The target was the DNA polymerase beta domain protein region from Roseiflexus.

Target sequence: MKWPDAQTVERALREWAQALAEQHSSVVRVGYIGSYARGDWGVGSDVDVVLIIAQSDLPFEQRAAAWDTTSLPVPVDLLVYTLDEWQNLPRDSRFAQVVEREARWVWER

Starting nanobody, numbered sequentially along the chain: QVQLQESGGGLVQAGGSLRLSCAASGSISSNYLMTWYRQAPGKQREWVATMNSRGVLFYASSVEGRFTLSRDNAKNTVYLQMNSLKPEDTAVYYCNLEQSFSFYWGQGTQVTVSS

The predicted pose of the binder on its target:
């Protein structure tokens, strides 16, 4: 059984992000991190997607469920940041260091 | 590196207008986010508005319809036109630039709206 490779996942993410942004004017930027971004993915790997939106009334931990990722070919860990949170992200946090090191951006408005 | 300089703050009566400027110097990339924040005494910093490098605009609901972002690319300057000012708009206003996951902040400019 063949697990989707990084090229397949990135292509699907670009198409997903384009469609998402056409439906939702709040979408600012879409990218991914983690094993697919580093190239060390394997069978069963999720893709770790970073979605930046202008605003949200939901707390961080509830946002991912509001977005439909079922068209993507692998399981998705979706992290949804507002512009406020993104622009105030602590530079020395673990997450910021991961983003700086390995994020791949597939769509920007 | 990038340096940001805010200007245009001051004292104004409620209902009045001010125009803030954020002038950028240094290497500005073709992809960026430029954001205005404000911070009132004793409060957390609050997002106000963002412009991306293509000129797409995003506003906080508290200022939408009253505040307008614009830019002059020749001067590397972004403007925040603030109309119909209210006492709750009183704050230090900061501009921020994000490009290539590098973040630059200005020193801030005081806006005071009296009733």
């Amino acid at each position: 059984m063949k697990w989707p490779d990084a090229q397949t996942v990135e292509r699907a993410l670009r198409e997903w992000a384009q469609a998402l942004a056409e439906q939702h004017s709040s979408v600012v930027r879409v990218g991914y991190i983690g094993s697919y971004a580093r190239g060390d993915w394997g069978v069963g790997s999720d893709v770790d997607v970073v979605l930046i939106i202008a605003q949200s009334d939901l707390p961080f931990e509830q946002r991912a469920a509001a977005w439909d990722t079922t068209s993507l070919p692998v399981p998705v860990d979706l992290l949804v940041y507002t512009l406020d949170e993104w622009q105030n992200l602590p530079r020395d946090s673990r997450f910021a260091q991961v983003v700086e090191r390995e994020a791949r951006w597939v769509w920007e408005r | 590196q990038v340096q940001l300089q805010e200007s245009g703050g001051g004292l104004v009566q409620a209902g009045g207008s001010l125009r803030l400027s954020c002038a950028a110097s240094g290497s500005i990339s073709s992809n960026y986010l430029m954001t205005w924040y404000r911070q009132a005494p004793g409060k957390q910093r609050e997002w106000v508005a963002t412009m991306n490098s293509r000129g797409v605009l995003f506003y906080a609901s508290s200022v939408e319809g009253r505040f307008t972002l614009s830019r002059d690319n020749a001067k590397n300057t972004v403007y925040l036109q603030m109309n119909s000012l209210k006492p709750e708009d009183t704050a230090v206003y900061y501009c921020n630039l994000e490009q290539s996951f590098s973040f630059y902040w200005g020193q801030g400019t005081q806006v005071t709206v009296s009733s």

All structures and binding outcomes described here are computational predictions, and none was measured.

## Round 1: F103R

Replacing F103 in the nanobody's CDR3 with arginine made the modelled interaction much weaker. The phenyl ring had rested against target Q87 and R91, whereas the variant could not be placed reliably. A positive charge beside R91 was probably unwelcome. The starting design remained the parent sequence, the best so far and the basis for the next replacement.

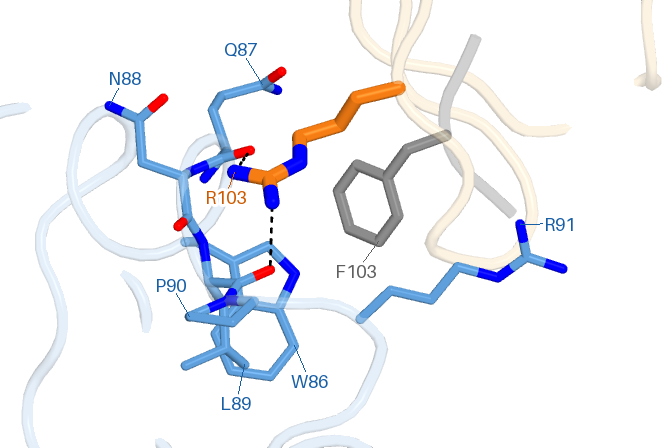
F103R near target W86, Q87 and R91, with the old side chain gray, the new one orange and target residues blue. Each close-up shows one of several predicted models, with close polar atoms joined by dashes; some don't hold up in repeat predictions, and the text doesn't count them.

## Round 2: T50R

With T50R in CDR2, the modelled interaction weakened sharply, and the parent sequence kept its threonine. That small side chain had sat against target L83, and arginine left no dependable binding mode. A long, charged residue was likely hard to accommodate against the leucine.

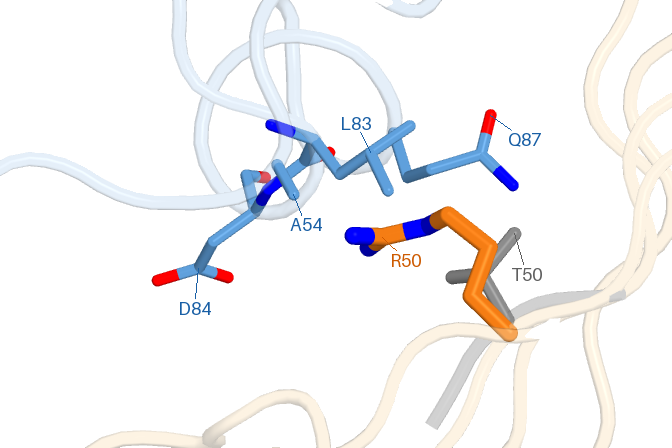
T50R superimposed on the parent's pose, with target A54, L83, D84 and Q87.

## Round 3: L33D

The CDR1 replacement L33D weakened the modelled interaction and was dropped. Leucine had lain against target R29. Aspartate might in principle pair with that arginine, but the variant's position was uncertain. Nonpolar contact may have mattered more here than another charge, particularly as binder E98 already formed a salt bridge with R29.

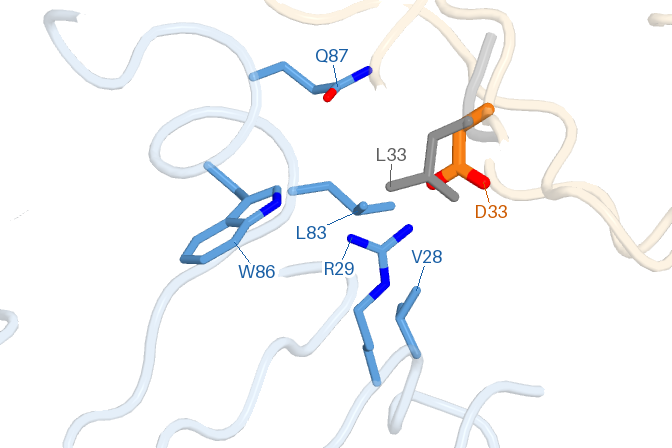
L33D overlaid on the parent's pose, among target V28, R29 and L83.

## Round 4: N31S

N31S, also in CDR1, strengthened the modelled interaction and entered the parent sequence. Asparagine had only grazed target E108, while serine made a hydrogen bond to it. A hydroxyl is a good donor to a carboxylate, and the shorter side chain presumably offered better geometry.

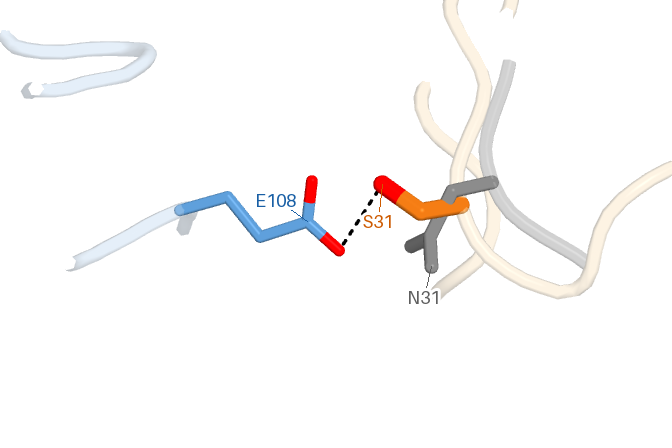
N31S beside target E108.

## Round 5: N52D

The modelled interaction became far weaker with N52D in CDR2, so asparagine stayed. Its hydrogen bond to the backbone of target R109 gave way to a complex with no reliable arrangement. Aspartate is nearly the same shape but is charged and lacks the amide's donor group, and either difference could have spoiled that bond.

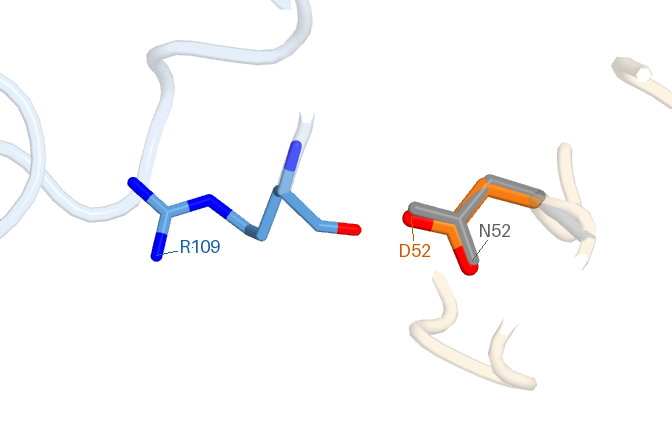
N52D placed on the parent's pose next to target R109.

## Round 6: F101K

Lysine in place of CDR3 residue F101 gave a weaker modelled interaction and was not retained. The ring had nestled among target W86, L89, R91, A96, V99 and E100, with a backbone hydrogen bond to R91. No trustworthy placement emerged for the variant. This largely hydrophobic pocket probably offered little compensation for burying a charged amine.

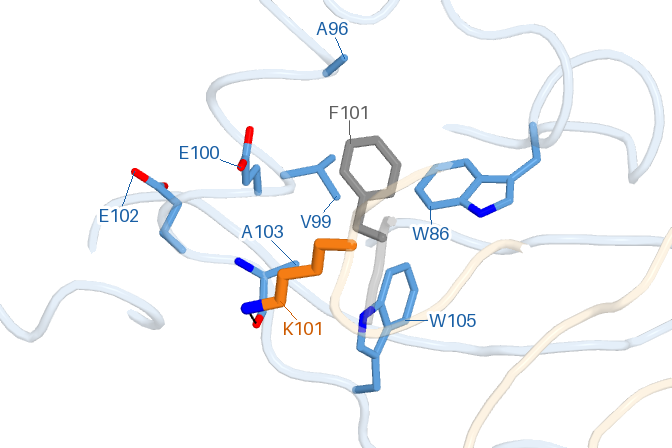
F101K with target W86, A96, V99 and E100.

## Round 7: F58V

F58V in CDR2 greatly weakened the modelled interaction, leaving the parent sequence unchanged. Phenylalanine had touched target V28, A54, L83 and R109, but with valine the nanobody had no well-defined position. Valine is short and branches right next to the backbone, so it may have lacked the reach for this surface.

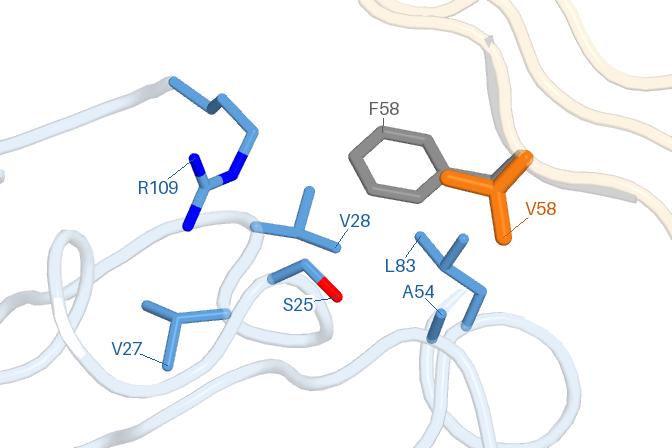
F58V superimposed on the parent's pose, with target V28, A54, L83 and R109.

## Round 8: F58Q

Glutamine at the same position made the modelled interaction much stronger, and F58Q joined N31S in the parent sequence. Q58 kept the contact with target R109, gave up the ring's other contacts, and hydrogen-bonded to the backbone of target S25.

The interface also shifted elsewhere. Binder Y37 gained hydrogen bonds to target Q87 and the backbone of L83, and binder L33 moved from target R29 to L83. Binder W47 lost its contact with L83, and binder S31 lost its bond to target E108. A slimmer side chain that still reached R109 may have let the nanobody settle differently, so the gain need not have come from the S25 bond.

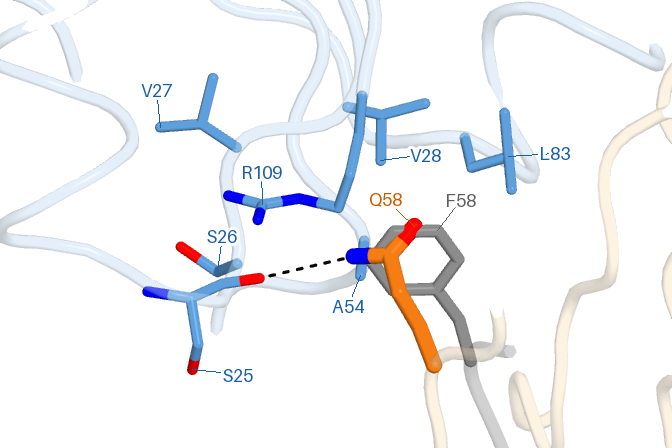
F58Q among target S25, V28, A54, L83 and R109.

## Round 9: F103I

A large loss in the modelled interaction followed F103I in CDR3, and the replacement was discarded. In the parent sequence, the ring now lay against target W86 and Q87. The isoleucine variant found no convincing fit, suggesting that hydrophobicity alone could not substitute for a flat aromatic face.

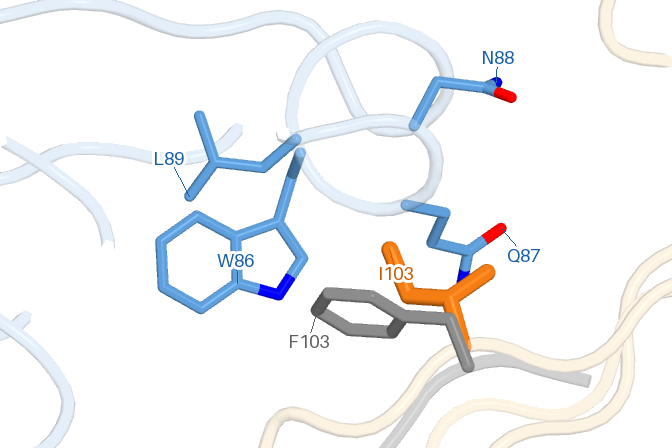
F103I overlaid on the parent's pose near target W86, Q87, N88 and L89.

## Round 10: Q58L

The modelled interaction grew stronger with Q58L in CDR2, which was carried forward alongside N31S. Leucine still leaned on target R109, although the bond to target S25 disappeared, as did the contact between binder L33 and target L83. The S25 bond was evidently dispensable, but these contacts did not explain the gain. One reading of all the residues tried here is that shape mattered most, since glutamine and leucine both reach farther than valine and are less bulky than phenylalanine.

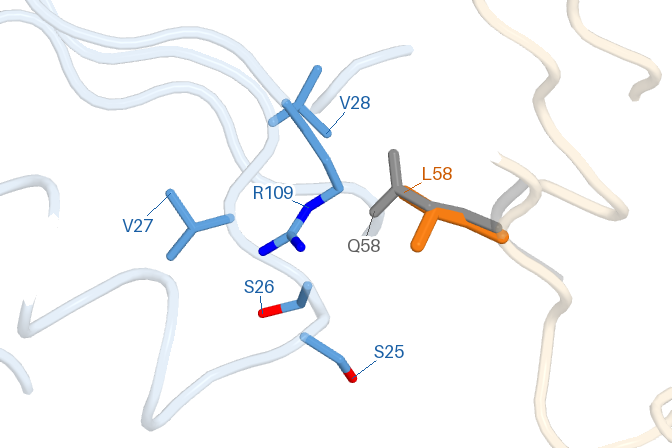
Q58L with target S25, V28 and R109.

## Round 11: T35A

Trimming CDR1 residue T35 to alanine weakened the modelled interaction severely, and threonine was kept. It had only brushed target L83 and Q87 in the parent sequence, yet the variant could not be positioned with confidence. Such light contacts did not account for the loss. Threonine may have helped hold neighbouring binder side chains in place.

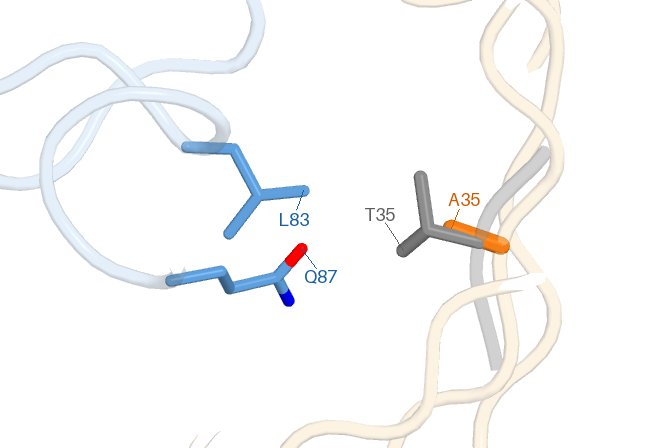
T35A placed on the parent's pose beside target L83 and Q87.

## Round 12: N52Q

N52Q in CDR2 left the modelled interaction far weaker and was set aside. Asparagine had still been bonded to the backbone of target R109, and glutamine, despite carrying the same amide, gave no reliable complex. Together with N52D, this suggested that the site needed both the amide and the shorter reach.

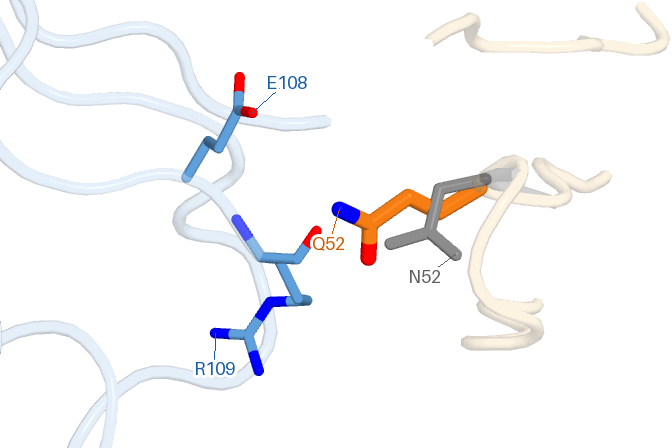
N52Q superimposed on the parent's pose, with target E108 and R109.

## Round 13: E98Y

When CDR3 residue E98 became tyrosine, the modelled interaction fell far below that of the parent sequence, which was retained. Glutamate had formed a salt bridge with target R29 and hydrogen bonds with target W86 and Q87. The variant's binding mode was unresolved, plausibly because a bulky, neutral phenol could not reproduce the carboxylate's network.

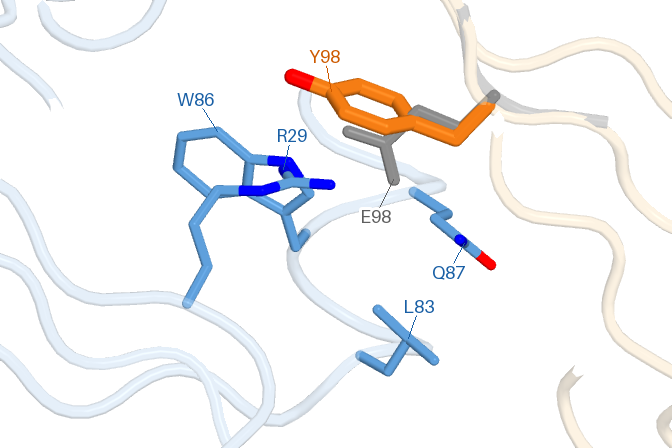
E98Y overlaid on the parent's pose, among target R29, W86 and Q87.

## Round 14: F101H

Histidine at CDR3 position 101 produced a much weaker modelled interaction, so F101H went no further. Phenylalanine had occupied the pocket of target W86, L89, A96, V99 and E100, with its backbone bond to target R91. Histidine lost these contacts and lay instead against the target's R29 and W105. Although aromatic, it was probably too polar or too small for the pocket, consistent with the earlier result for lysine.

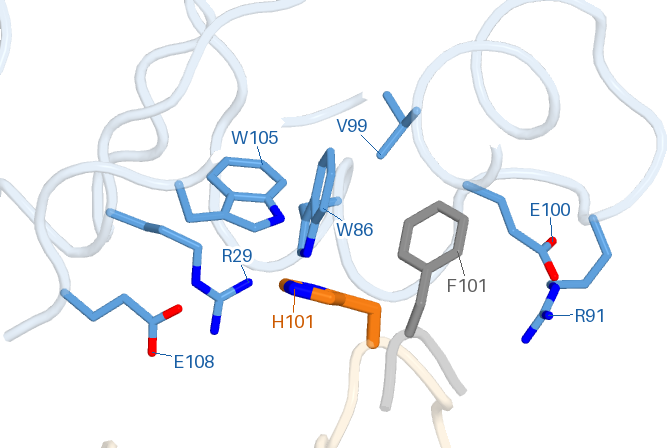
F101H with target R29, W86, V99 and W105.

## Round 15: F103S

The modelled interaction weakened greatly with F103S in CDR3, and the parent sequence stood. Phenylalanine had covered target W86 and Q87, whereas the serine variant had no secure placement. Charged, aliphatic and small polar replacements had now all fared poorly here, pointing to a need for the broad ring.

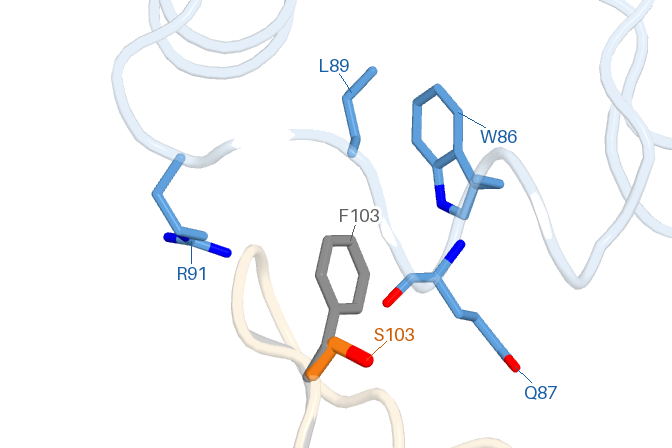
F103S placed on the parent's pose near target W86, Q87, L89 and R91.

## Round 16: S102Y

S102Y in CDR3 left the modelled interaction essentially unchanged and was not adopted. Serine had made no consistent contact with the target, while tyrosine reached target R91. Touching a flexible arginine, perhaps at the exposed rim of the interface, apparently added little.

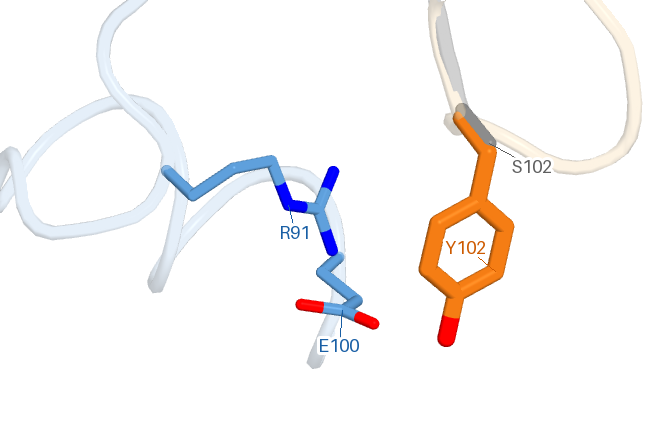
S102Y beside target R91 and E100.

## Round 17: L33M

With L33M in CDR1, the modelled interaction held about level, and the parent sequence kept leucine. That residue had been only loosely in contact with target V28, R29, L83 and Q87. Methionine fitted more closely against V28 and L83, but binder T50 lost its contact with target L83, and binder F101 lost its contact with target L89. The gains and losses may have cancelled.

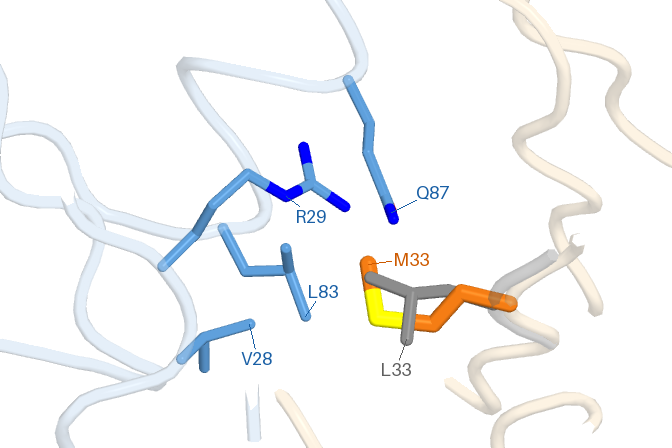
L33M among target V28, R29, L83 and Q87.

## The final design and the target's preferences

The best design came from round 10 and carried N31S and F58L, the latter reached by way of glutamine. Its modelled interaction was much stronger than that of the starting nanobody, and its interface was predicted with confidence.

Final sequence: QVQLQESGGGLVQAGGSLRLSCAASGSISSSYLMTWYRQAPGKQREWVATMNSRGVLLYASSVEGRFTLSRDNAKNTVYLQMNSLKPEDTAVYYCNLEQSFSFYWGQGTQVTVSS

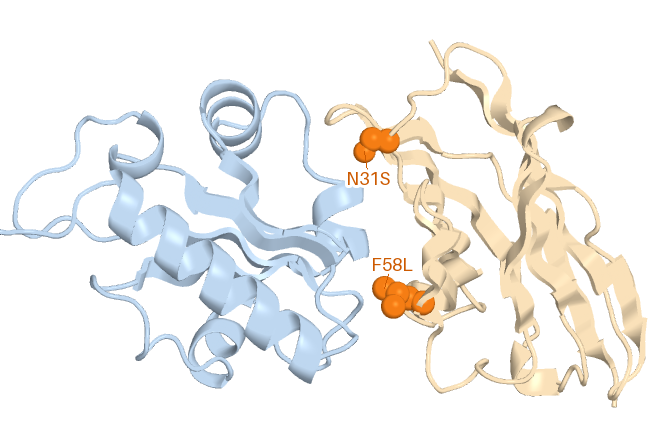
The whole final complex, with the target pale blue, the binder pale orange and the side chains that differ from the start shown as orange spheres.

The predictions favored a CDR3 with phenylalanine at 101 in the hydrophobic pocket around target W86, L89, A96 and V99, another phenylalanine at 103 against W86 and Q87, and glutamate at 98 paired with target R29. In CDR2, they favored asparagine at 52 for the backbone of target R109, a medium-sized residue at 58 against R109, with leucine the best tried, and a compact threonine at 50 beside target L83. In CDR1, they preferred threonine at 35, leucine or methionine at 33, and serine at 31, although the serine's hydrogen bond did not persist.

Binder Y37, R45, N96 and W105 also engaged the target's helical stretch from L83 to N88, including a salt bridge from R45 to target D84. Binder W47 met target A54 and Q55, and binder R54 and V56 met target R109. None of these positions was varied, so their preferences remained untested.

The predictions disfavored the charges introduced at binder positions 33, 50, 52, 101 and 103, tyrosine at 98, short side chains at 35 and 58, and every replacement tried for the CDR3 phenylalanines. Even lengthening the amide at 52 was costly, while extra contact at 33 or 102 brought no clear predicted benefit.